# A minibinder against a Colletotrichum nitrate assimilation regulatory protein

The starting design is an 82-residue minibinder that lays its strands across a mostly helical surface of its target, a nitrate assimilation regulatory protein from Colletotrichum (possibly just one domain of it).

Target sequence: MCGLTARYLASGDQGRLKQATRWIQEAEMQLFMRLSEPSLSDIEALMLTTLDHIMARRFSKMLISACLAARLAYMMRLNYEDGRHGFLMQERRRRLMWAIFTLDTLYSSGRAEFTGCSKETIHLQLPCNERSFTLDIPVMTEPLSPPEISTTSDLGLMAYNIRVLDIRDRIQR

Starting binder sequence: MRLVAFSVRDDRYILFVIFLSDDGRYILFVFIQDDDDDDSGKFKAYMADIDKDDVEELYRSGFDFDEVIEVLKRKKGVRKKN

The two are predicted to dock like this:
């Protein structure tokens, strides 16, 4: 996974884009070779390949890779808070899980047969503000459907946009 | 490669994503609803290398559409609707 970026930086502007596409395709192939033992970086690479499929209008491949990302995220229990990780690693895991949810919600268009990731399975607080993430300052936020006790002062832009997306998804259904 | 920002804007674009590469470079993806399209999946898509100052500028603006477009225009190698 990490070799993709090093090759990209060696190219010019047009060549960088073509090189990045080739590296994304190679990463996808290598991921399929080891699906039973994914890493967090593998799921991040899947998100990257999903975005590339969207850019190229390859919607069938996009749906498959997004669905696979969700399945691997559940297999790794990214949908649960895990105190064994430091704050930064757990926030990285949170952001990845919420990103997978966002893509799934956006591209399911309210159709249950396309839903690979439902909010009821995500037992995570919303992403923290960007300052806390950048500075590795542990903060506590709230779940997407908060109980009455949660505080919201540390929410970031991602969290507010996830709330807006959820409200729209409920209205459209 | 590490995902650092991911969000959706309803007014003018579908989503944006920022990754941080292991060598410290940021990659921005932006997917924008086509103005001529009322309800289909048509959109314009962009990918660009950006730097840390660009990321901070985007955060300060709340990822305002005009600011995102300005950042994309300043960058070479933007991948347009292919």
């Amino acid at each position: 996974m990490c070799g993709l970026t090093a090759r990209y930086l060696a190219s010019g502007d047009q060549g960088r884009l073509k090189q990045a596409t080739r590296w994304i395709q190679e990463a996808e192939m290598q991921l399929f070779m080891r699906l039973s033992e994914p890493s967090l970086s593998d799921i991040e690479a899947l998100m990257l390949t999903t975005l590339d499929h969207i850019m190229a209008r390859r919607f069938s491949k996009m749906l498959i890779s997004a669905c696979l990302a969700a399945r691997l995220a559940y297999m790794m229990r990214l949908n649960y808070e895990d105190g064994r990780h430091g704050f930064l690693m757990q926030e990285r895991r949170r952001r990845l899980m919420w990103a997978i949810f966002t893509l799934d919600t956006l591209y399911s268009s309210g159709r249950a047969e396309f839903t690979g990731c439902s909010k009821e399975t995500i037992h995570l607080q919303l992403p923290c503000n960007e300052r806390s993430f950048t500075l590795d300052i542990p903060v506590m936020t709230e779940p997407l459907s908060p109980p009455e006790i949660s505080t919201t002062s540390d929410l970031g832009l991602m969290a507010y946009n996830i709330r807006v997306l959820d409200i729209r998804d409920r209205i459209q259904r | 490669m590490r995902l650092v920002a991911f969000s959706v804007r309803d007014d003018r674009y579908i989503l944006f994503v920022i990754f941080l590469s292991d060598d410290g470079r940021y990659i921005l993806f932006v997917f924008i609803q086509d103005d001529d399209d009322d309800d289909s999946g048509k959109f314009k898509a962009y990918m660009a290398d950006i730097d840390k100052d660009d990321v901070e500028e985007l955060y300060r603006s709340g990822f305002d559409f005009d600011e995102v477009i300005e950042v994309l225009k300043r960058k070479k190698g933007v991948r347009k609707k292919n």

The binder's first strand runs past the target's Arg95, Ala99 and Asn161, while its other strands cover the target's Leu48, Leu51, Ile54 and Met55. All structures and outcomes here are computational predictions, judged at the interface, and none is measured. Each design swaps binder residues in the reference, the best design up to that point.

## The fourth strand

Asp49Ile is expected to help, and it becomes the reference. The binder gives up a salt bridge with the target's Arg16, and isoleucine only grazes target Thr5. These contacts do not explain the gain.

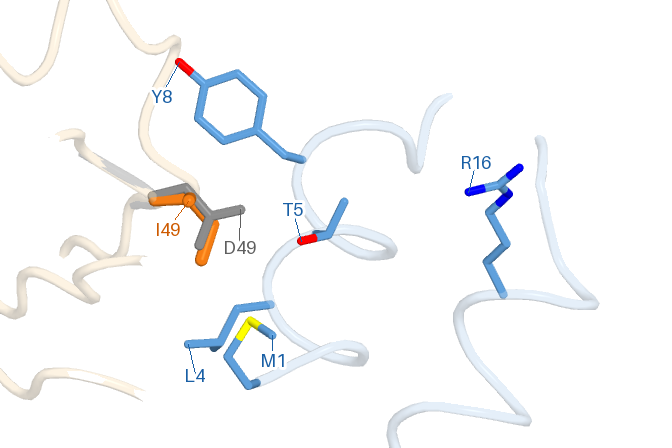
Asp49Ile near Thr5 and Arg16, with the old side chain in gray, the new one in orange and the target's residues in blue. Dashes in these pictures mark polar contacts in a single prediction; the description keeps to bonds found in a majority of the models.

Phe43Leu is inferior by the score and is dropped. Phenylalanine packs against the target's Ile54, Arg57 and Phe59, and its backbone hydrogen-bonds to Arg57. Leucine keeps only Ile54, suggesting that it takes a broad ring to span this patch.

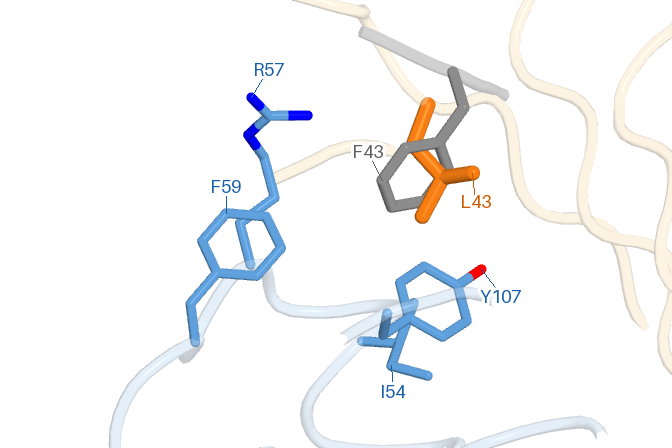
Phe43Leu beside the target's Ile54, Arg57 and Phe59.

## The first strand and neighbouring loops

Phe6Met is predicted to be beneficial and is carried forward. Both side chains touch the target's Ala99 and Thr102, but methionine reaches Leu103 in place of Met158. The pose shifts, and binder Leu3 gains contact with target Ala99. A flexible nonpolar chain may settle here more easily than a rigid ring.

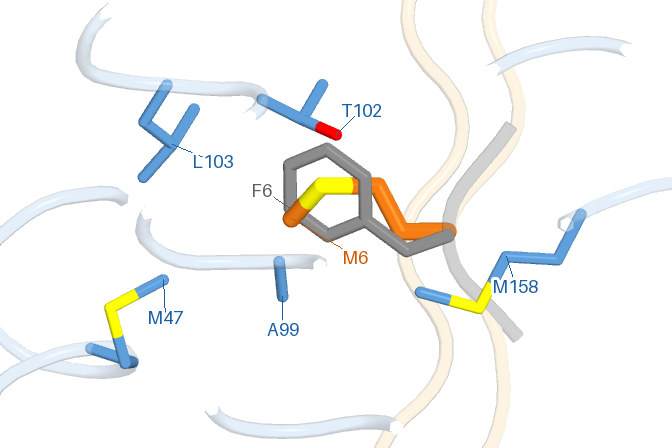
Phe6Met among the target's Ala99, Thr102, Leu103 and Met158.

Val8Glu is expected to hurt badly, so valine stays. Valine only brushes the target's Thr102, Leu106 and Asn161. In a shifted pose, glutamate makes a backbone hydrogen bond to Asn161 and a salt bridge with target Arg168. The cost of placing a charge near Leu106 may outweigh both.

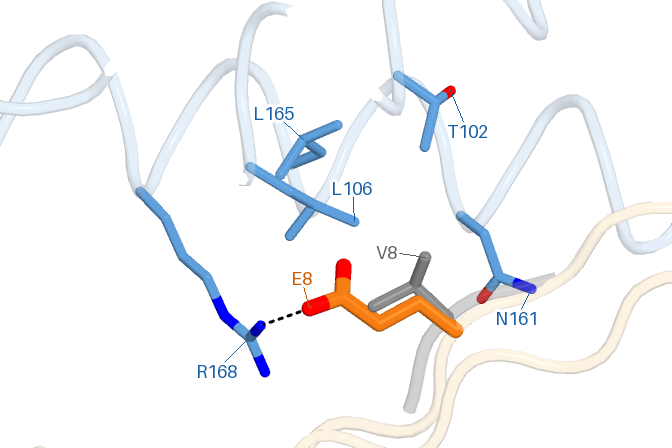
Val8Glu near the target's Leu106, Asn161 and Arg168.

Phe63Ile scores about level with the reference and is not kept. Isoleucine packs against target Leu157, which phenylalanine now hardly reaches. As the pose shifts, binder Ser7 and Tyr59 gain packing, but binder Leu3 loses its backbone bond to target Glu44 and binder Leu15 leaves target Leu106. The changes plausibly cancel.

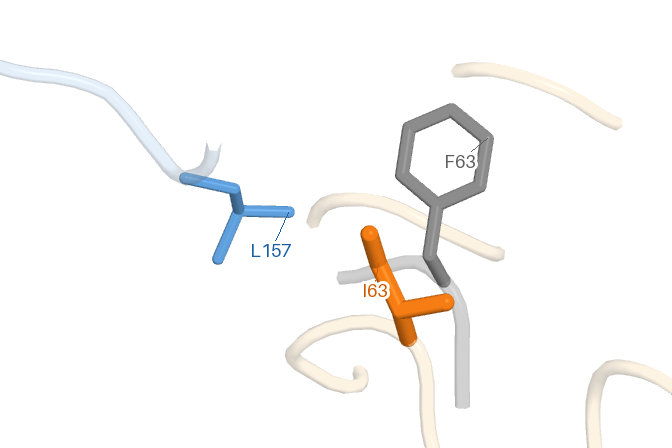
Phe63Ile next to the target's Leu157.

Ser7Leu is superior by the score, giving a new reference. Serine hydrogen-bonds to the target's Asn161, whereas leucine packs against Leu157, Met158 and Asn161. Binder Val8 also gains packing on target Leu106, and binder Tyr59 a hydrogen bond to target Glu130. Covering this largely nonpolar patch appears to be worth more than serine's bond.

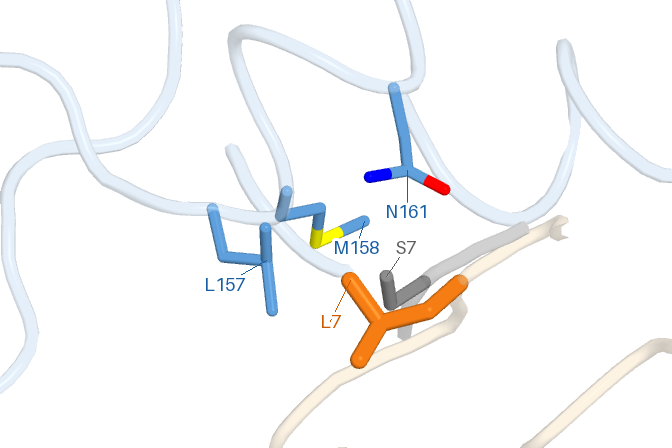
Ser7Leu against the target's Leu157, Met158 and Asn161.

Asp11Glu is predicted to be neutral, and aspartate remains. Its packing and salt bridge with target Arg168 vanish, as glutamate finds no lasting partner. Meanwhile binder Met1 gains contact with target Leu48, and binder Arg2 no longer crowds the like charge of target Arg92. The bridge may be worth little, or these changes may offset its loss.

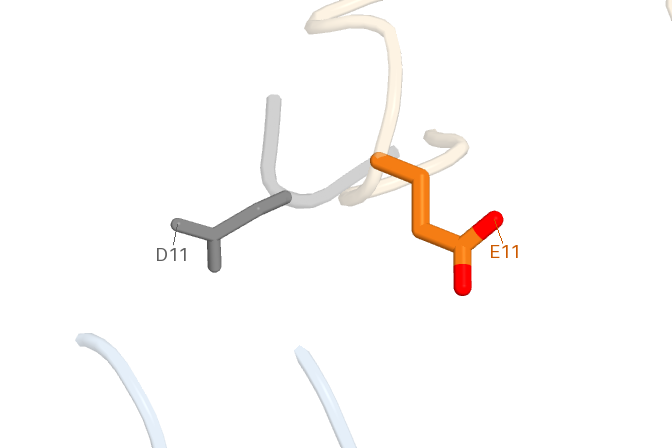
Asp11Glu, with the old binder laid onto the new pose and no target residue close enough to draw.

Val8Ala is expected to make little difference and is set aside. Alanine still packs on target Leu106, although the backbone bond that valine now makes to target Asn161 is lost. Together with the glutamate result, this suggests that staying nonpolar matters more here than keeping valine's bulk.

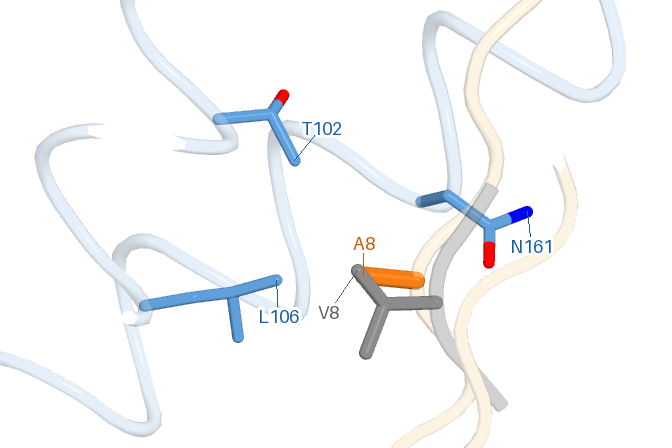
Val8Ala beside the target's Thr102, Leu106 and Asn161.

## The binder's tail

Val78Ile leaves the score essentially unchanged and is not adopted. Valine skims the target's Met1 and Leu4, while isoleucine rests on its Ala10. One peripheral contact seems about as good as another.

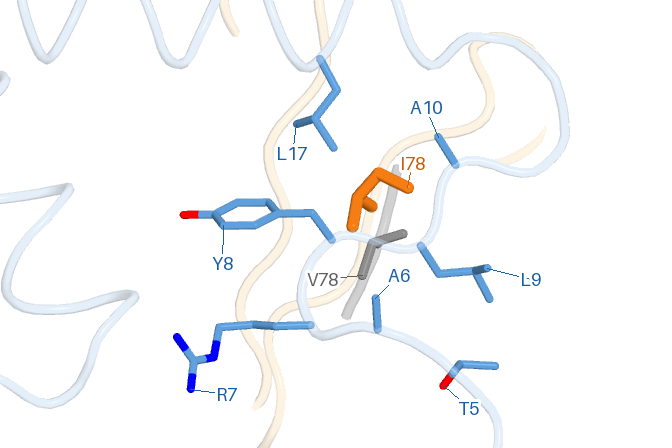
Val78Ile near the target's Ala10 and neighbouring residues.

## The middle of the first strand

Leu7Gly is predicted to be deleterious, so leucine stays. Glycine loses the packing on the target's Leu157 and Met158 and scarcely touches Asn161. The pose shifts: binder Ile14 gains target Leu106, but the Asp11 salt bridge and Tyr59 hydrogen bond to the target are lost. Like serine, glycine is probably too small to cover the patch.

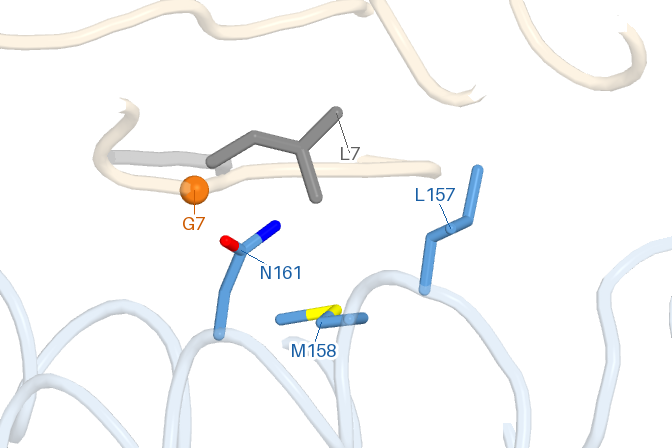
Leu7Gly by the target's Leu157, Met158 and Asn161.

Met6Lys is far inferior by the score and is discarded. Methionine nestles against the target's Ala99, Thr102 and Leu103, but with lysine the binder cannot be placed reliably. Lysine is also long and flexible, so the likely problem is burying its charge in a mostly nonpolar site.

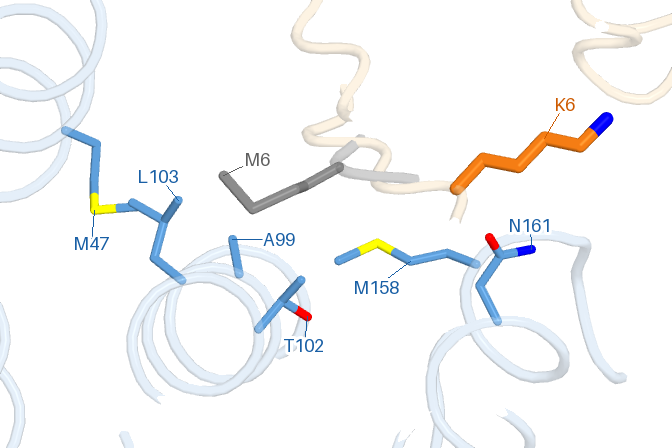
Met6Lys laid onto the earlier design's pose, near the target's Ala99, Thr102 and Leu103.

## The edges of the interface

Arg2Glu/Asp11Glu/Met47Lys is predicted to be neutral overall, and the reference stands. In a shifted pose, binder Glu2 still packs on target Arg92, without arginine's like-charge repulsion, while binder Glu11 again loses target Arg168. Binder Lys47 keeps methionine's contact with target Met55 and adds a salt bridge to Asp52. Gains and losses could be masking one another.

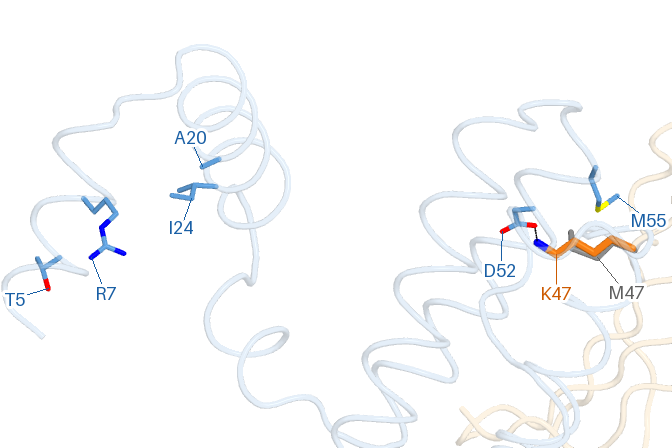
Met47Lys near the target's Asp52 and Met55.

Lys81Arg is expected neither to help nor to hurt, and is left out. Lysine only grazes target Arg57, whereas arginine makes a backbone hydrogen bond to it and packs on target Met55. Binder Met1 gains target Leu48, but binder Arg25 approaches the like charge of target Arg16, perhaps offsetting the additions.

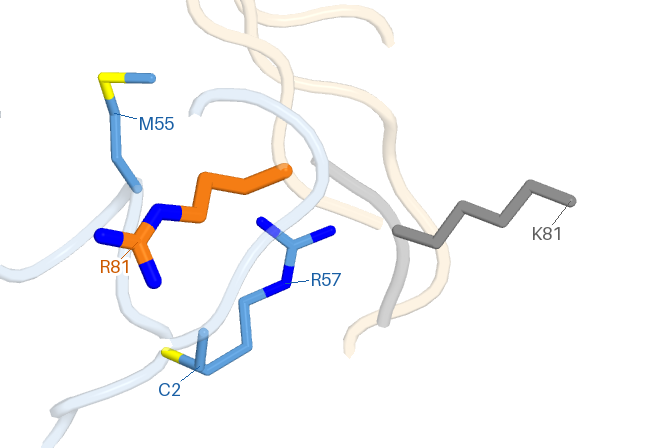
Lys81Arg near the target's Met55 and Arg57, with the old binder laid onto the new pose.

Val4His/Met47Lys/Lys81Asp is superior by the score, and all three swaps enter the reference. Histidine keeps valine's backbone bond to target Arg95, and its polar ring adds a hydrogen bond to Glu130 and packing on Phe133. Binder Lys47 again bridges to target Asp52 while touching Met55. Binder Asp81 gives up a faint contact with target Arg57. No design isolates these swaps, so the credit belongs to the set.

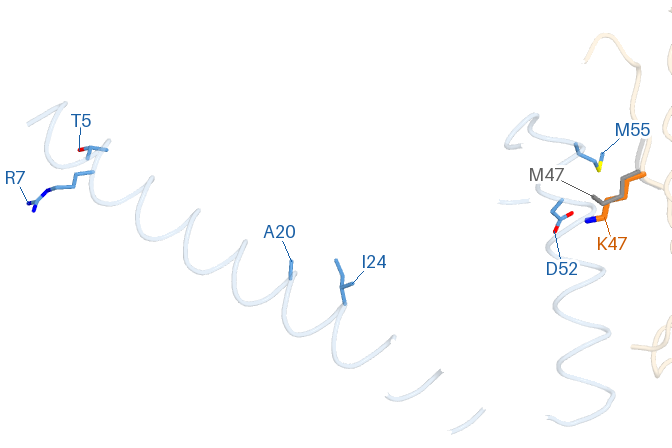
Met47Lys with the target's Asp52 and Met55 among the surrounding residues.

Val78Ile, repeated on this reference, is again predicted to be neutral and is not kept. Valine now has no stable target contact, and isoleucine merely brushes target Met55, consistent with a marginal position.

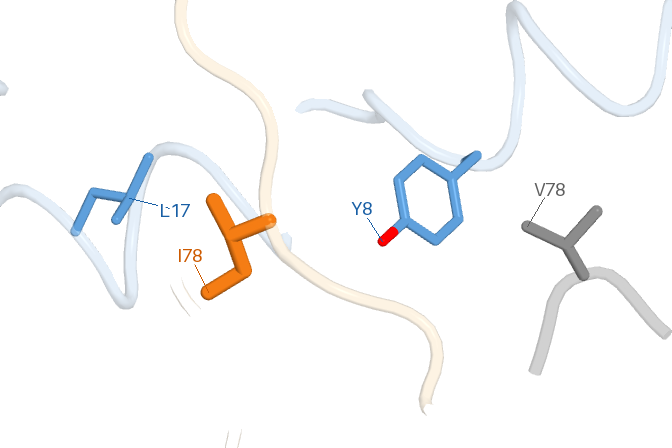
Val78Ile near the target's Tyr8 and Leu17, with the old binder laid onto the new pose.

## The face of the sheet

Phe19Ile/Phe29Met/Lys47Ala is expected to hurt greatly and is dropped. Binder Phe19 covers the target's Met47, Leu48 and Leu51, but isoleucine retains only Leu48. Binder Phe29 covers the target's Leu48, Leu51 and Met55, while methionine meets Leu4 instead. Alanine trades the target's Asp52 and Met55 for its Tyr8, and binder Leu3, His4 and Phe43 also lose contacts. Thinning the aromatic cover is a plausible cause, though the swaps cannot be separated.

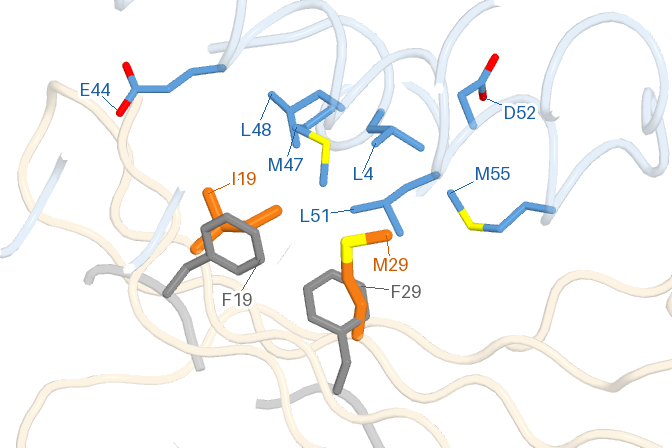
Phe29Met and Phe19Ile around the target's Met47, Leu48, Leu51 and Met55.

Val17Trp is predicted to be strongly deleterious, so valine is retained. Valine packs on target Leu51, and tryptophan extends this to Met47, Ala99 and Leu103. However, binder Met6 loses target Ala99, and binder His4 loses the target's Glu130 and Phe133. The large ring probably crowds the first strand away from its partners.

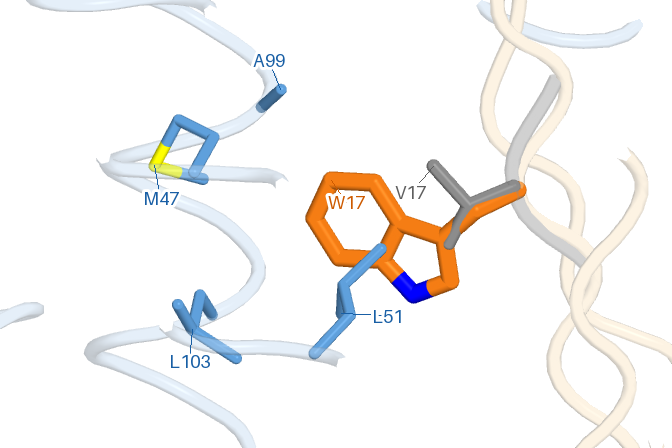
Val17Trp among the target's Met47, Leu51, Ala99 and Leu103.

Ala5Phe/Phe19Tyr/Lys47Trp is much inferior by the score and is not carried forward. Binder Phe5 packs on the target's Leu157 and Met158, where alanine only skimmed Arg95 and Met158. Binder Tyr19 loses target Leu51 and only brushes Glu44, Met47 and Leu48. Tryptophan leaves the target's Asp52 and Met55 for Arg16, Leu17 and Ala20. The pose shifts, and binder Leu3, Leu7 and Leu15 lose packing. Added bulk or tyrosine's hydroxyl may disturb the fit, but no single swap can be blamed.

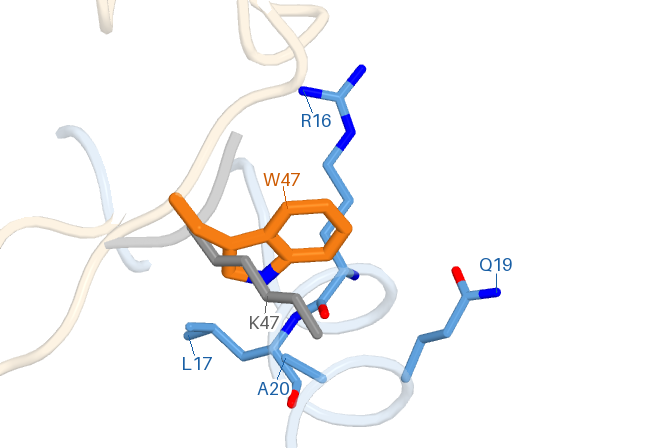
Lys47Trp near the target's Arg16, Leu17 and Ala20, with the old binder laid onto the new pose.

## The interface as a whole

The best design carries Val4His/Phe6Met/Ser7Leu/Met47Lys/Asp49Ile/Lys81Asp. It is far superior to the start by the score, and its interface is predicted with confidence.

Best binder sequence: MRLHAMLVRDDRYILFVIFLSDDGRYILFVFIQDDDDDDSGKFKAYKAIIDKDDVEELYRSGFDFDEVIEVLKRKKGVRKDN

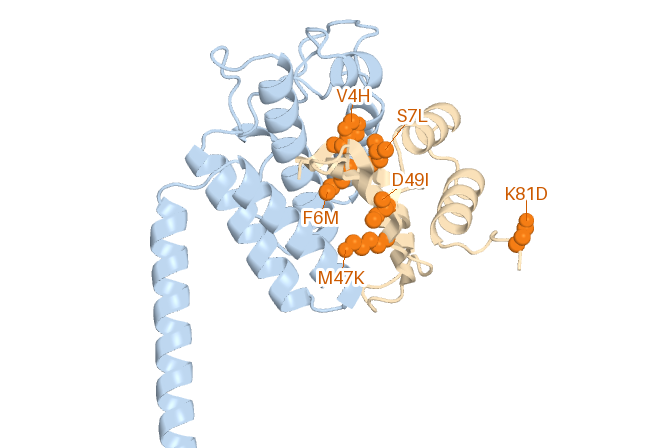
The whole complex, with the target in pale blue, the binder in pale orange and the side chains that differ from the start as orange spheres.

The predictions favor well-fitted nonpolar side chains on the binder's first strand: methionine at 6 against the target's Ala99, Thr102 and Leu103, leucine at 7 against its Leu157 and Met158, and valine or alanine at 8 beside its Leu106. Across the sheet, they favor a compact Val17 and the ring of Phe43. Binder Phe19, Phe29 and Phe31 cover the region around target Leu51, although none is tested alone.

At the edges, binder His4 pairs with target Glu130 and binder Lys47 with target Asp52, both favored only as part of a set. Isoleucine is preferred to aspartate at binder position 49, while the swaps at 11, 63 and 78 matter little. The predictions argue against lysine at 6, glutamate at 8, a tiny residue at 7, a bulky one at 17, and added contacts that pull the first strand away from its partners.